# Mutating a minibinder against a Kwoniella metallo-beta-lactamase domain-containing protein

Target, a metallo-beta-lactamase domain-containing protein from Kwoniella: MSITVEFHEVVSLPHQQDIFQTTVEVDWFKPFANAFGAVHKRGHPGHHQSPFSYQYIVERPHGGGMMLIDPSLSPVRLGLDQVPDLKIWVVTRGD

Starting minibinder: SFSYEPGGYREINSPEPRRLLRMIEALRDKMRREGDKVSEEDRRELARLKREFKRALRRNLRQ

A model of the two together, with the target as the first chain:
Amino acid sequence: MSITVEFHEVVSLPHQQDIFQTTVEVDWFKPFANAFGAVHKRGHPGHHQSPFSYQYIVERPHGGGMMLIDPSLSPVRLGLDQVPDLKIWVVTRGD
Amino acid sequence: SFSYEPGGYREINSPEPRRLLRMIEALRDKMRREGDKVSEEDRRELARLKREFKRALRRNLRQ
Repeated sequence: MSITVEFHEVVSLPHQQDIFQTTVEVDWFKPFANAFGAVHKRGHPGHHQSPFSYQYIVERPHGGGMMLIDPSLSPVRLGLDQVPDLKIWVVTRGD
Repeated sequence: SFSYEPGGYREINSPEPRRLLRMIEALRDKMRREGDKVSEEDRRELARLKREFKRALRRNLRQ
């Protein structure tokens, strides 16, 4: 049981050129930070901060505003397990 | 730092972060289409928009 998540990284460095974007299946019971951390480490060389320390942003499904989510929670815990495709913006600090 | 609402959410009440994110998305889509032809001006603009986005988020999170 999983959802499709499209992670979009935002890195705020003055010379920022890399844009990490990946789509993965996230288990209903897996914390979003764990899911992002696994793919982020594969996509970027070097040291990263804990994926739990980043800010995770979603848009409301029906055209509402933006919300931060607690990335220590899973799709089921956040009530996102039934969303067919979920876009999450992850604000990182860069390497 | 900040705290989440019960249920693990925190609303972003300002329209500025959403507007900036849309601009970032549009520019990223343009740059993906251009590939090797991406200009330095576009790269600098993307970096600028990302800085503004992070700043706008900080204003919303230091409440």

All structures and outcomes here are computed predictions, with no experimental testing behind them.

## Step 1: Y4F

Consider Y4F: predicted affinity stayed about level, and it was not kept. The binder's loop residue Tyr4 had no steady contact, whereas Phe4 lay against target Leu68, Ile69 and Asp70. Contacts lost elsewhere may have offset this.

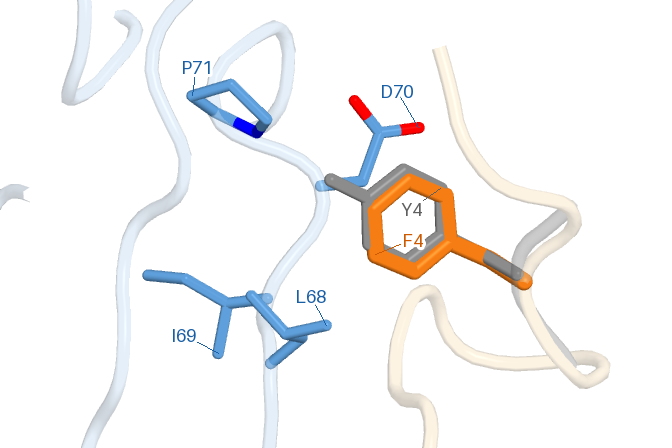
Y4F beside target Leu68, Ile69, Asp70 and Pro71, with the old side chain gray, the new one orange and target residues blue. Here and below, any dashes link polar atoms that lie close in one sampled model; the discussion ignores those that don't recur across predictions.

## Step 2: D29N+L57Y

D29N+L57Y tightened predicted binding and became the best design so far. In the binder's second helix, Tyr57 kept leucine's contact with target Ile57, reached Val91 and hydrogen-bonded to Gln55. A ring with a polar tip plausibly suited this mixed surface. Position 29 made no steady contact either way, though neither mutation was tested alone.

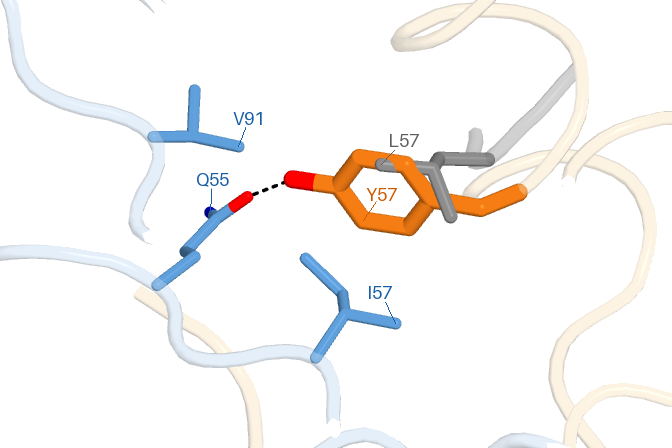
L57Y near target Gln55, Ile57 and Val91, with the old binder overlaid on the new pose.

## Step 3: F53L

Honestly, F53L looked like a big setback in the model. Phe53, in the second helix, had only grazed target Val10, Ile57 and Val91, and Leu53 still met Val10. Those contacts hardly explain the drop; perhaps the ring supported neighboring binder residues.

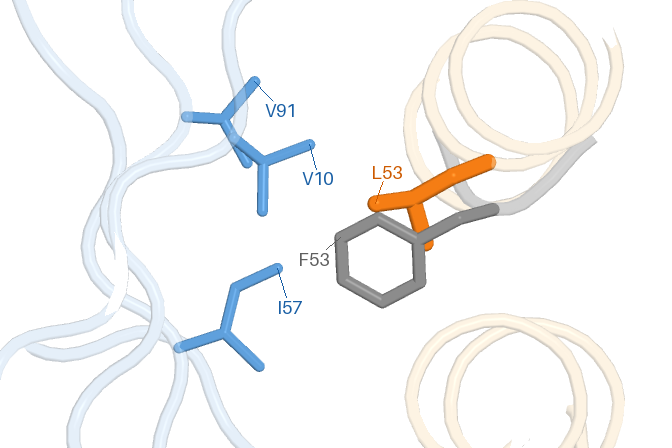
F53L near target Val10, Ile57 and Val91.

## Step 4: L46A+F53I

With L46A+F53I, predicted affinity fell sharply. Leu46 had only brushed target Asp18, and the variant could not be placed reliably. Shrinking two hydrophobic side chains may have undermined the second helix's packing.

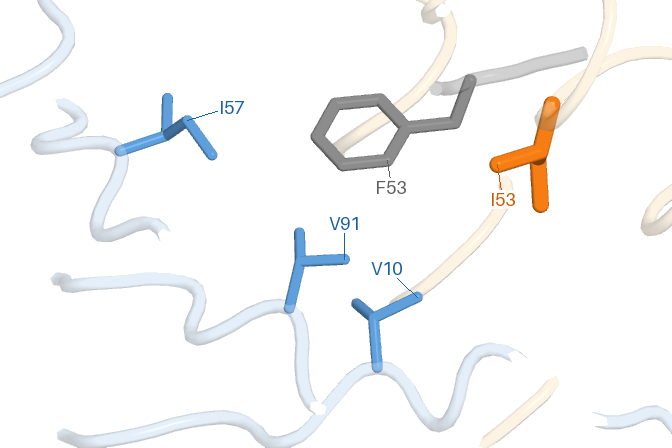
F53I near target Val10, Ile57 and Val91, with the variant overlaid on the earlier pose.

## Step 5: Y4W+G8A+K50E+Y57R

Y4W+G8A+K50E+Y57R greatly loosened modelled binding, and the binder docked differently. Tyr4, which had settled against target Leu68, Ile69 and Asp70, gave way to a tryptophan over Arg60, Pro61 and Met67. Binder Gly8's backbone bond to target Asp70 vanished, as did Lys50's salt bridge to Asp18 and Tyr57's bond to Gln55. No single mutation could be blamed.

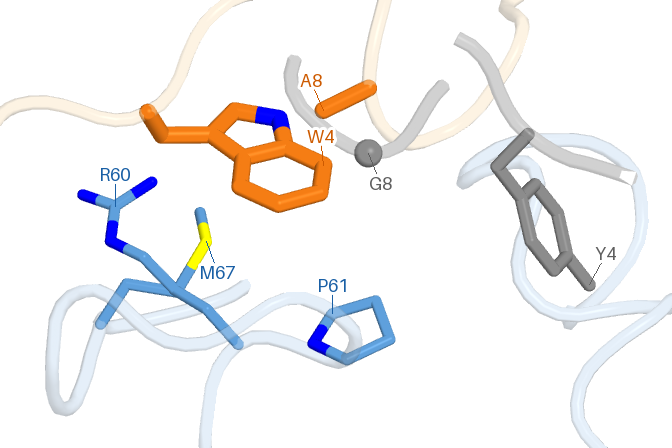
Y4W and G8A near target Arg60, Pro61 and Met67, with the old binder overlaid on the new pose.

## Step 6: R10E+K54H

The R10E+K54H mutant looked far weaker in the prediction. On the binder's strand, Glu10 kept the backbone bond to target Leu68, while His54 bonded to the Val11 and Ser12 backbone. However, the pose shifted, and binder Phe2 and Tyr4 left target Leu68.

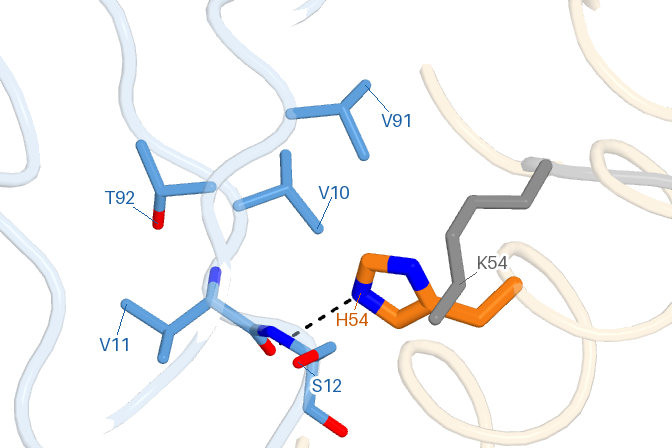
K54H near target Val10, Val11, Ser12, Val91 and Thr92.

## Step 7: R18T

Take R18T: it lowered predicted affinity. From the first helix, Arg18 had formed a salt bridge with target Glu59, bonded to the Gly64 backbone and rested on Gly63 and Met66. Threonine, short and uncharged, kept only Met66.

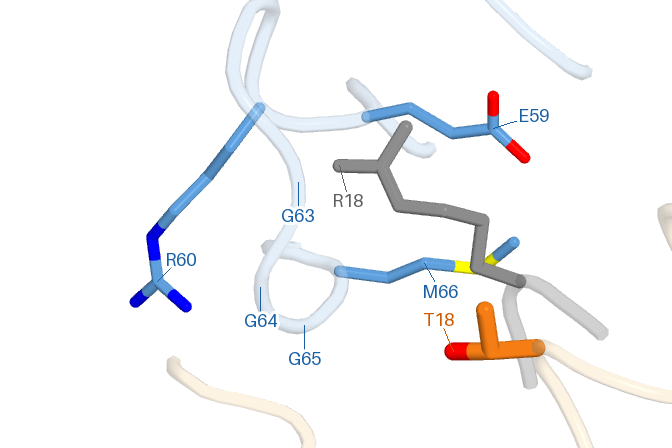
R18T near target Glu59, Gly63, Gly64 and Met66.

## Step 8: E11D+L21E+R28K+F53M

E11D+L21E+R28K+F53M severely weakened predicted binding and left no trustworthy pose. Binder Glu11 and Arg28 had paired with target Arg60 and Asp18, and Leu21 had covered Met66 and Trp89. Putting a charge on that greasy patch was one plausible cause, and losing the Phe53 ring another.

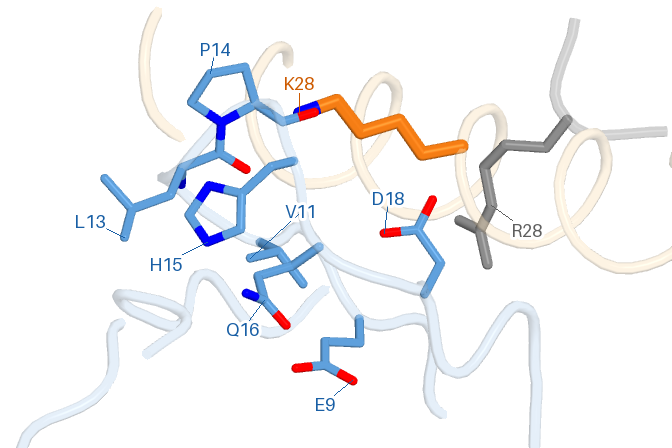
R28K near target Glu9, Val11, Gln16 and Asp18, with the variant overlaid on the earlier pose.

## Step 9: R18E

R18E looked like a large loss in the model. Like threonine, Glu18 retained only target Met66, but this time the pose shifted. Placing an acid near target Glu59 probably added repulsion to the loss of arginine's reach.

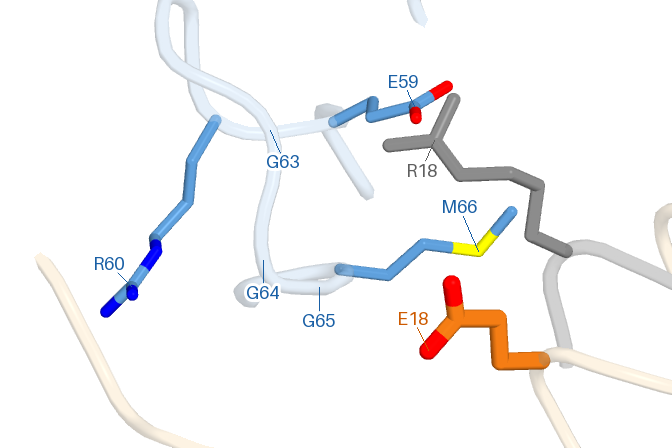
R18E near target Glu59, Gly63, Gly64 and Met66.

## Step 10: R58P+L61M

For R58P+L61M, computed affinity dropped steeply. Met61 touched target Leu68 as leucine had, but Pro58 lost arginine's hydrogen bond to target Gln55. Proline lacks a backbone NH and may also have distorted the second helix.

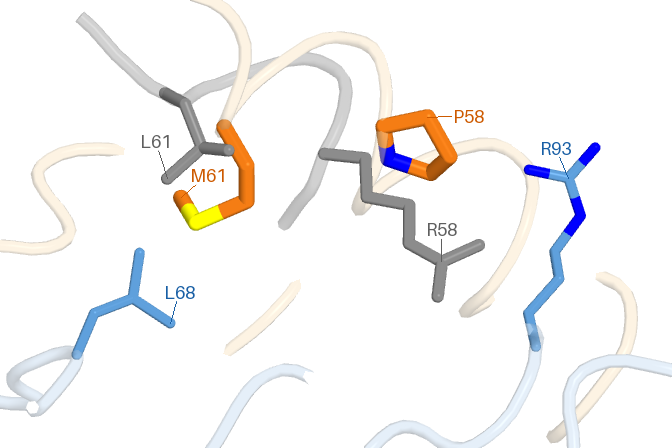
L61M and R58P near target Leu68 and Arg93, with the old binder overlaid on the new pose.

## Step 11: Y9T+R10W+A47R+Y57N

Built into the best design so far, Y9T+R10W+A47R+Y57N greatly loosened predicted binding. Thr9 held target Met67 but lost Ile69, and Asn57 kept the Gln55 bond but lost Ile57 and Val91. Trp10 added packing on target Leu68, while Arg47 only skimmed His15. The missing tyrosine rings may have outweighed those gains.

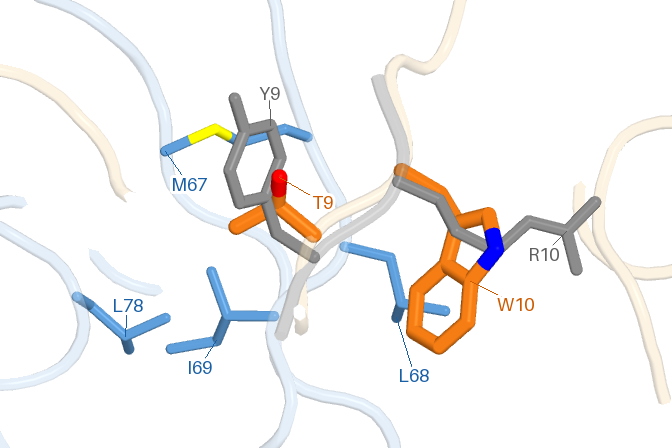
Y9T and R10W near target Met67, Leu68, Ile69 and Leu78.

## Step 12: F2V+A26R+K50I+N60W

F2V+A26R+K50I+N60W looked like an improvement in the model and became the best design so far. Ile50 traded lysine's salt bridge with target Asp18 for packing along Val10, Val11 and Ser12. Trp60 reached target Leu68, where asparagine had made no steady contact. Val2 kept phenylalanine's partners, and Arg26 had none. The added hydrophobic contact plausibly helped, even though binder Arg18 lost its bridge to target Glu59.

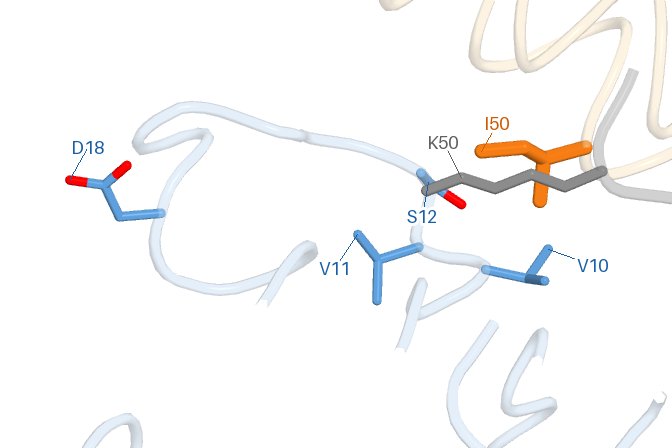
K50I near target Val10, Val11, Ser12 and Asp18.

## Step 13: K54H

On its own, K54H neither raised nor lowered predicted affinity appreciably, and it was not kept. Lys54 now only grazed the target around Val91, while His54 rested on Ser12. This cast suspicion on R10E in step 6, although the background had changed.

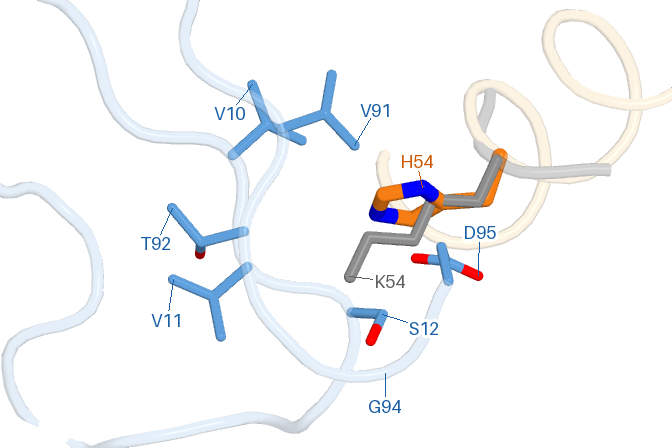
K54H near target Val10, Ser12, Val91 and Asp95.

## Step 14: R58Y

R58Y preserved modelled binding and was not carried forward. Arg58's salt bridge with target Asp95 gave way to glancing contact with Gln55 and Val91, suggesting that the bridge contributed little.

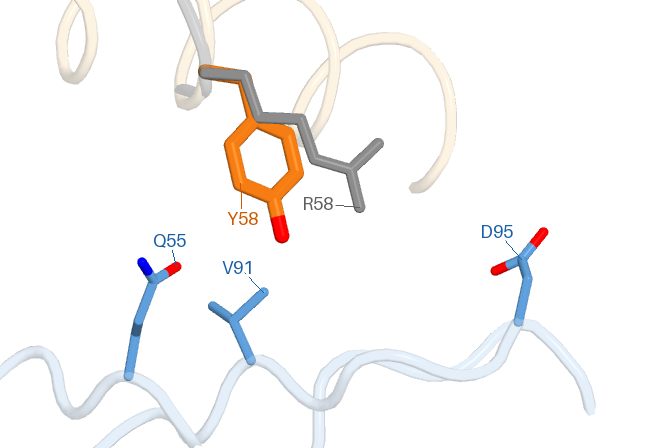
R58Y near target Gln55, Val91 and Asp95.

## Step 15: Y9F+R32Q+A47L+K54R

The Y9F+R32Q+A47L+K54R mutant looked like a step backward in the prediction. Phe9 lost target Ile69, and Gln32 lost arginine's contact with Gln17 and hydrogen bond to Gln21. Leu47 found no steady partner. Arg54 gained a bond to the target's Thr92 backbone, apparently too little to compensate.

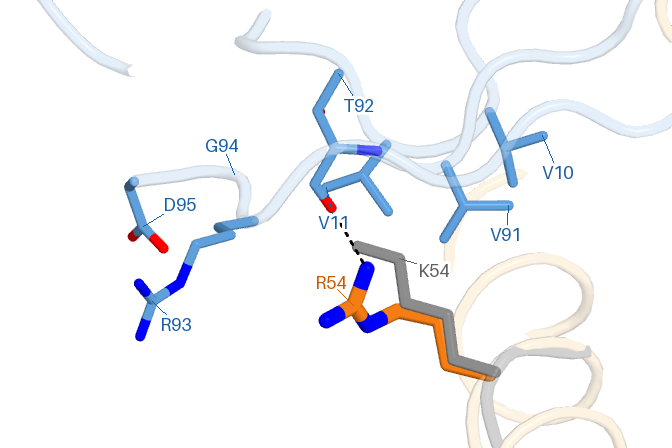
K54R near target Val91, Thr92, Gly94 and Asp95.

## Step 16: E11D+R32H+L46I+F53W

Consider E11D+R32H+L46I+F53W: predicted affinity was roughly unchanged, so it was set aside. Trp53 added target Ile57 to phenylalanine's Val10 and Val91 contacts, and Asp11 paired with target Arg60. His32 and Ile46 lost their predecessors' contacts, so gains and losses may have cancelled.

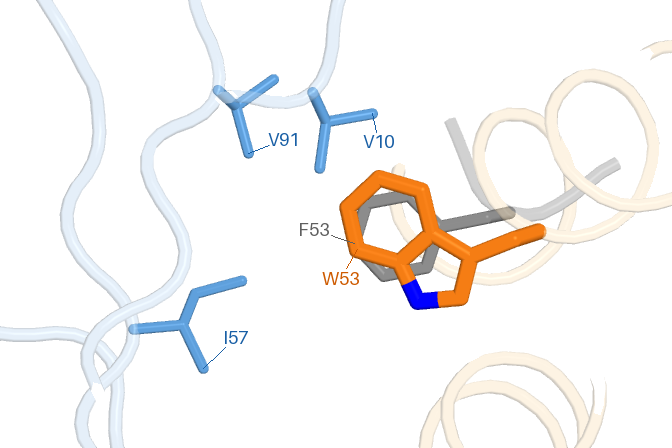
F53W near target Val10, Ile57 and Val91.

## Step 17: R28E+R32Q

R28E+R32Q, both in the first helix, loosened predicted binding. Arg28 had bonded to the backbone of target Glu9 and Val11; Glu28 met His8 and Ile19 instead. Gln32 had no steady partner. The arginines' long hydrogen-bond donors probably suited this surface better.

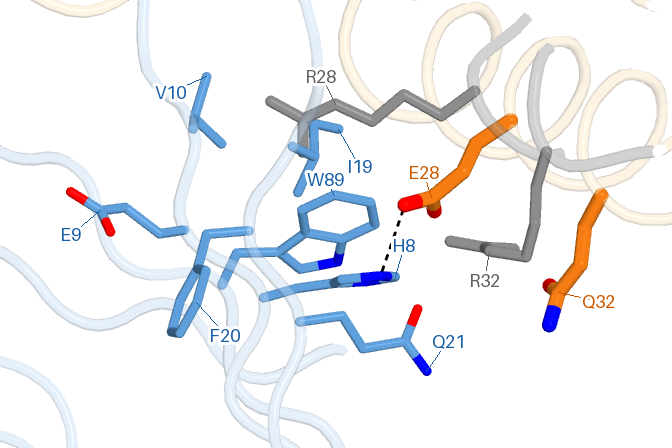
R28E and R32Q near target His8, Glu9, Ile19 and Gln21.

## Step 18: K54L

Honestly, K54L looked like a gain in the model, and it became the best design so far. Where lysine had made only fleeting contact, leucine settled on target Val91, a natural hydrophobic partner. Binder Ile24 also reached target Ile19, and Arg28 switched to Asp18 and the Ile19 backbone, so part of the benefit may have been indirect.

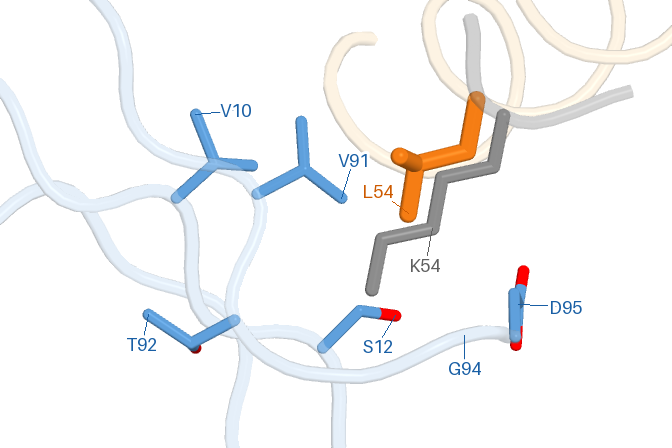
K54L near target Val10, Ser12, Val91 and Thr92.

## Step 19: E25Y+I50V

With E25Y+I50V, predicted affinity went down. Tyr25 lay against target His8, Lys87 and Trp89 and removed an acid near Glu59, but gave up the salt bridge to Lys87. The smaller Val50 touched only target Gln16, whereas Ile50 had by then covered Gln17, Asp18 and Ile19. Either loss could have mattered.

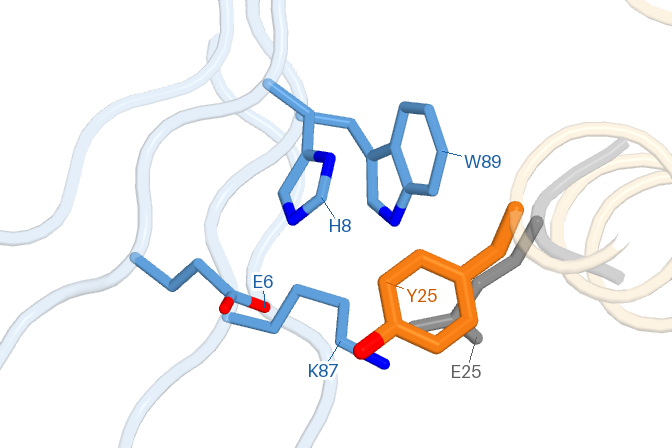
E25Y near target Glu6, His8, Lys87 and Trp89.

## The final design

The best design overall came from step 18 and carried F2V+A26R+D29N+K50I+K54L+L57Y+N60W. It was predicted to bind far better than the start, with a confidently modelled interface.

Final sequence: SVSYEPGGYREINSPEPRRLLRMIERLRNKMRREGDKVSEEDRRELARLIREFLRAYRRWLRQ

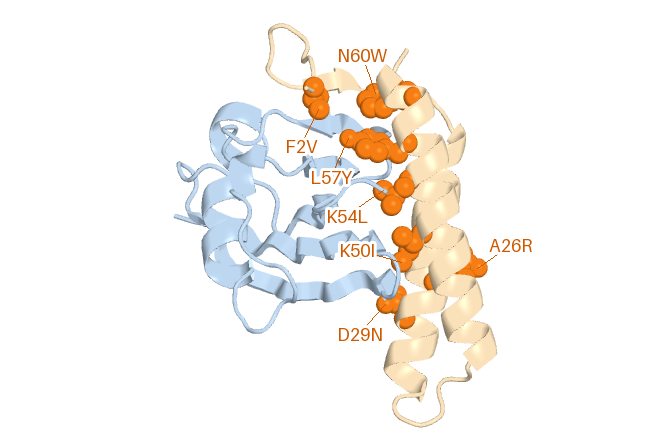
The final complex, with the target pale blue, the binder pale orange and side chains that differ from the start as orange spheres.

## What this target wants

The predictions favored a binder whose Gly8, Arg10 and Ile12 paired their backbones with target Asp70, Leu68 and Met66. Hydrophobic side chains surrounded that pairing: binder Tyr4, Tyr9 and Trp60 over target Met67 to Ile69, and Leu21 over Met66 and Trp89.

On the second helix, they favored an aromatic ring at 53, leucine at 54 against target Val91, and tyrosine at 57 spanning target Gln55 and Ile57. Isoleucine at 50 also appeared suitable. On the first helix, they favored arginine at 18 and, less certainly, Glu25 facing target Lys87 and Arg28 and Arg32 facing Asp18 and Gln21.

The clearest things to avoid were leucine at 53 and threonine or glutamate at 18, each predicted to weaken binding by itself. Proline at 58, acids at 10, 21 or 28, and removal of the rings at 9 and 57 also looked risky, though they were only tried in combinations.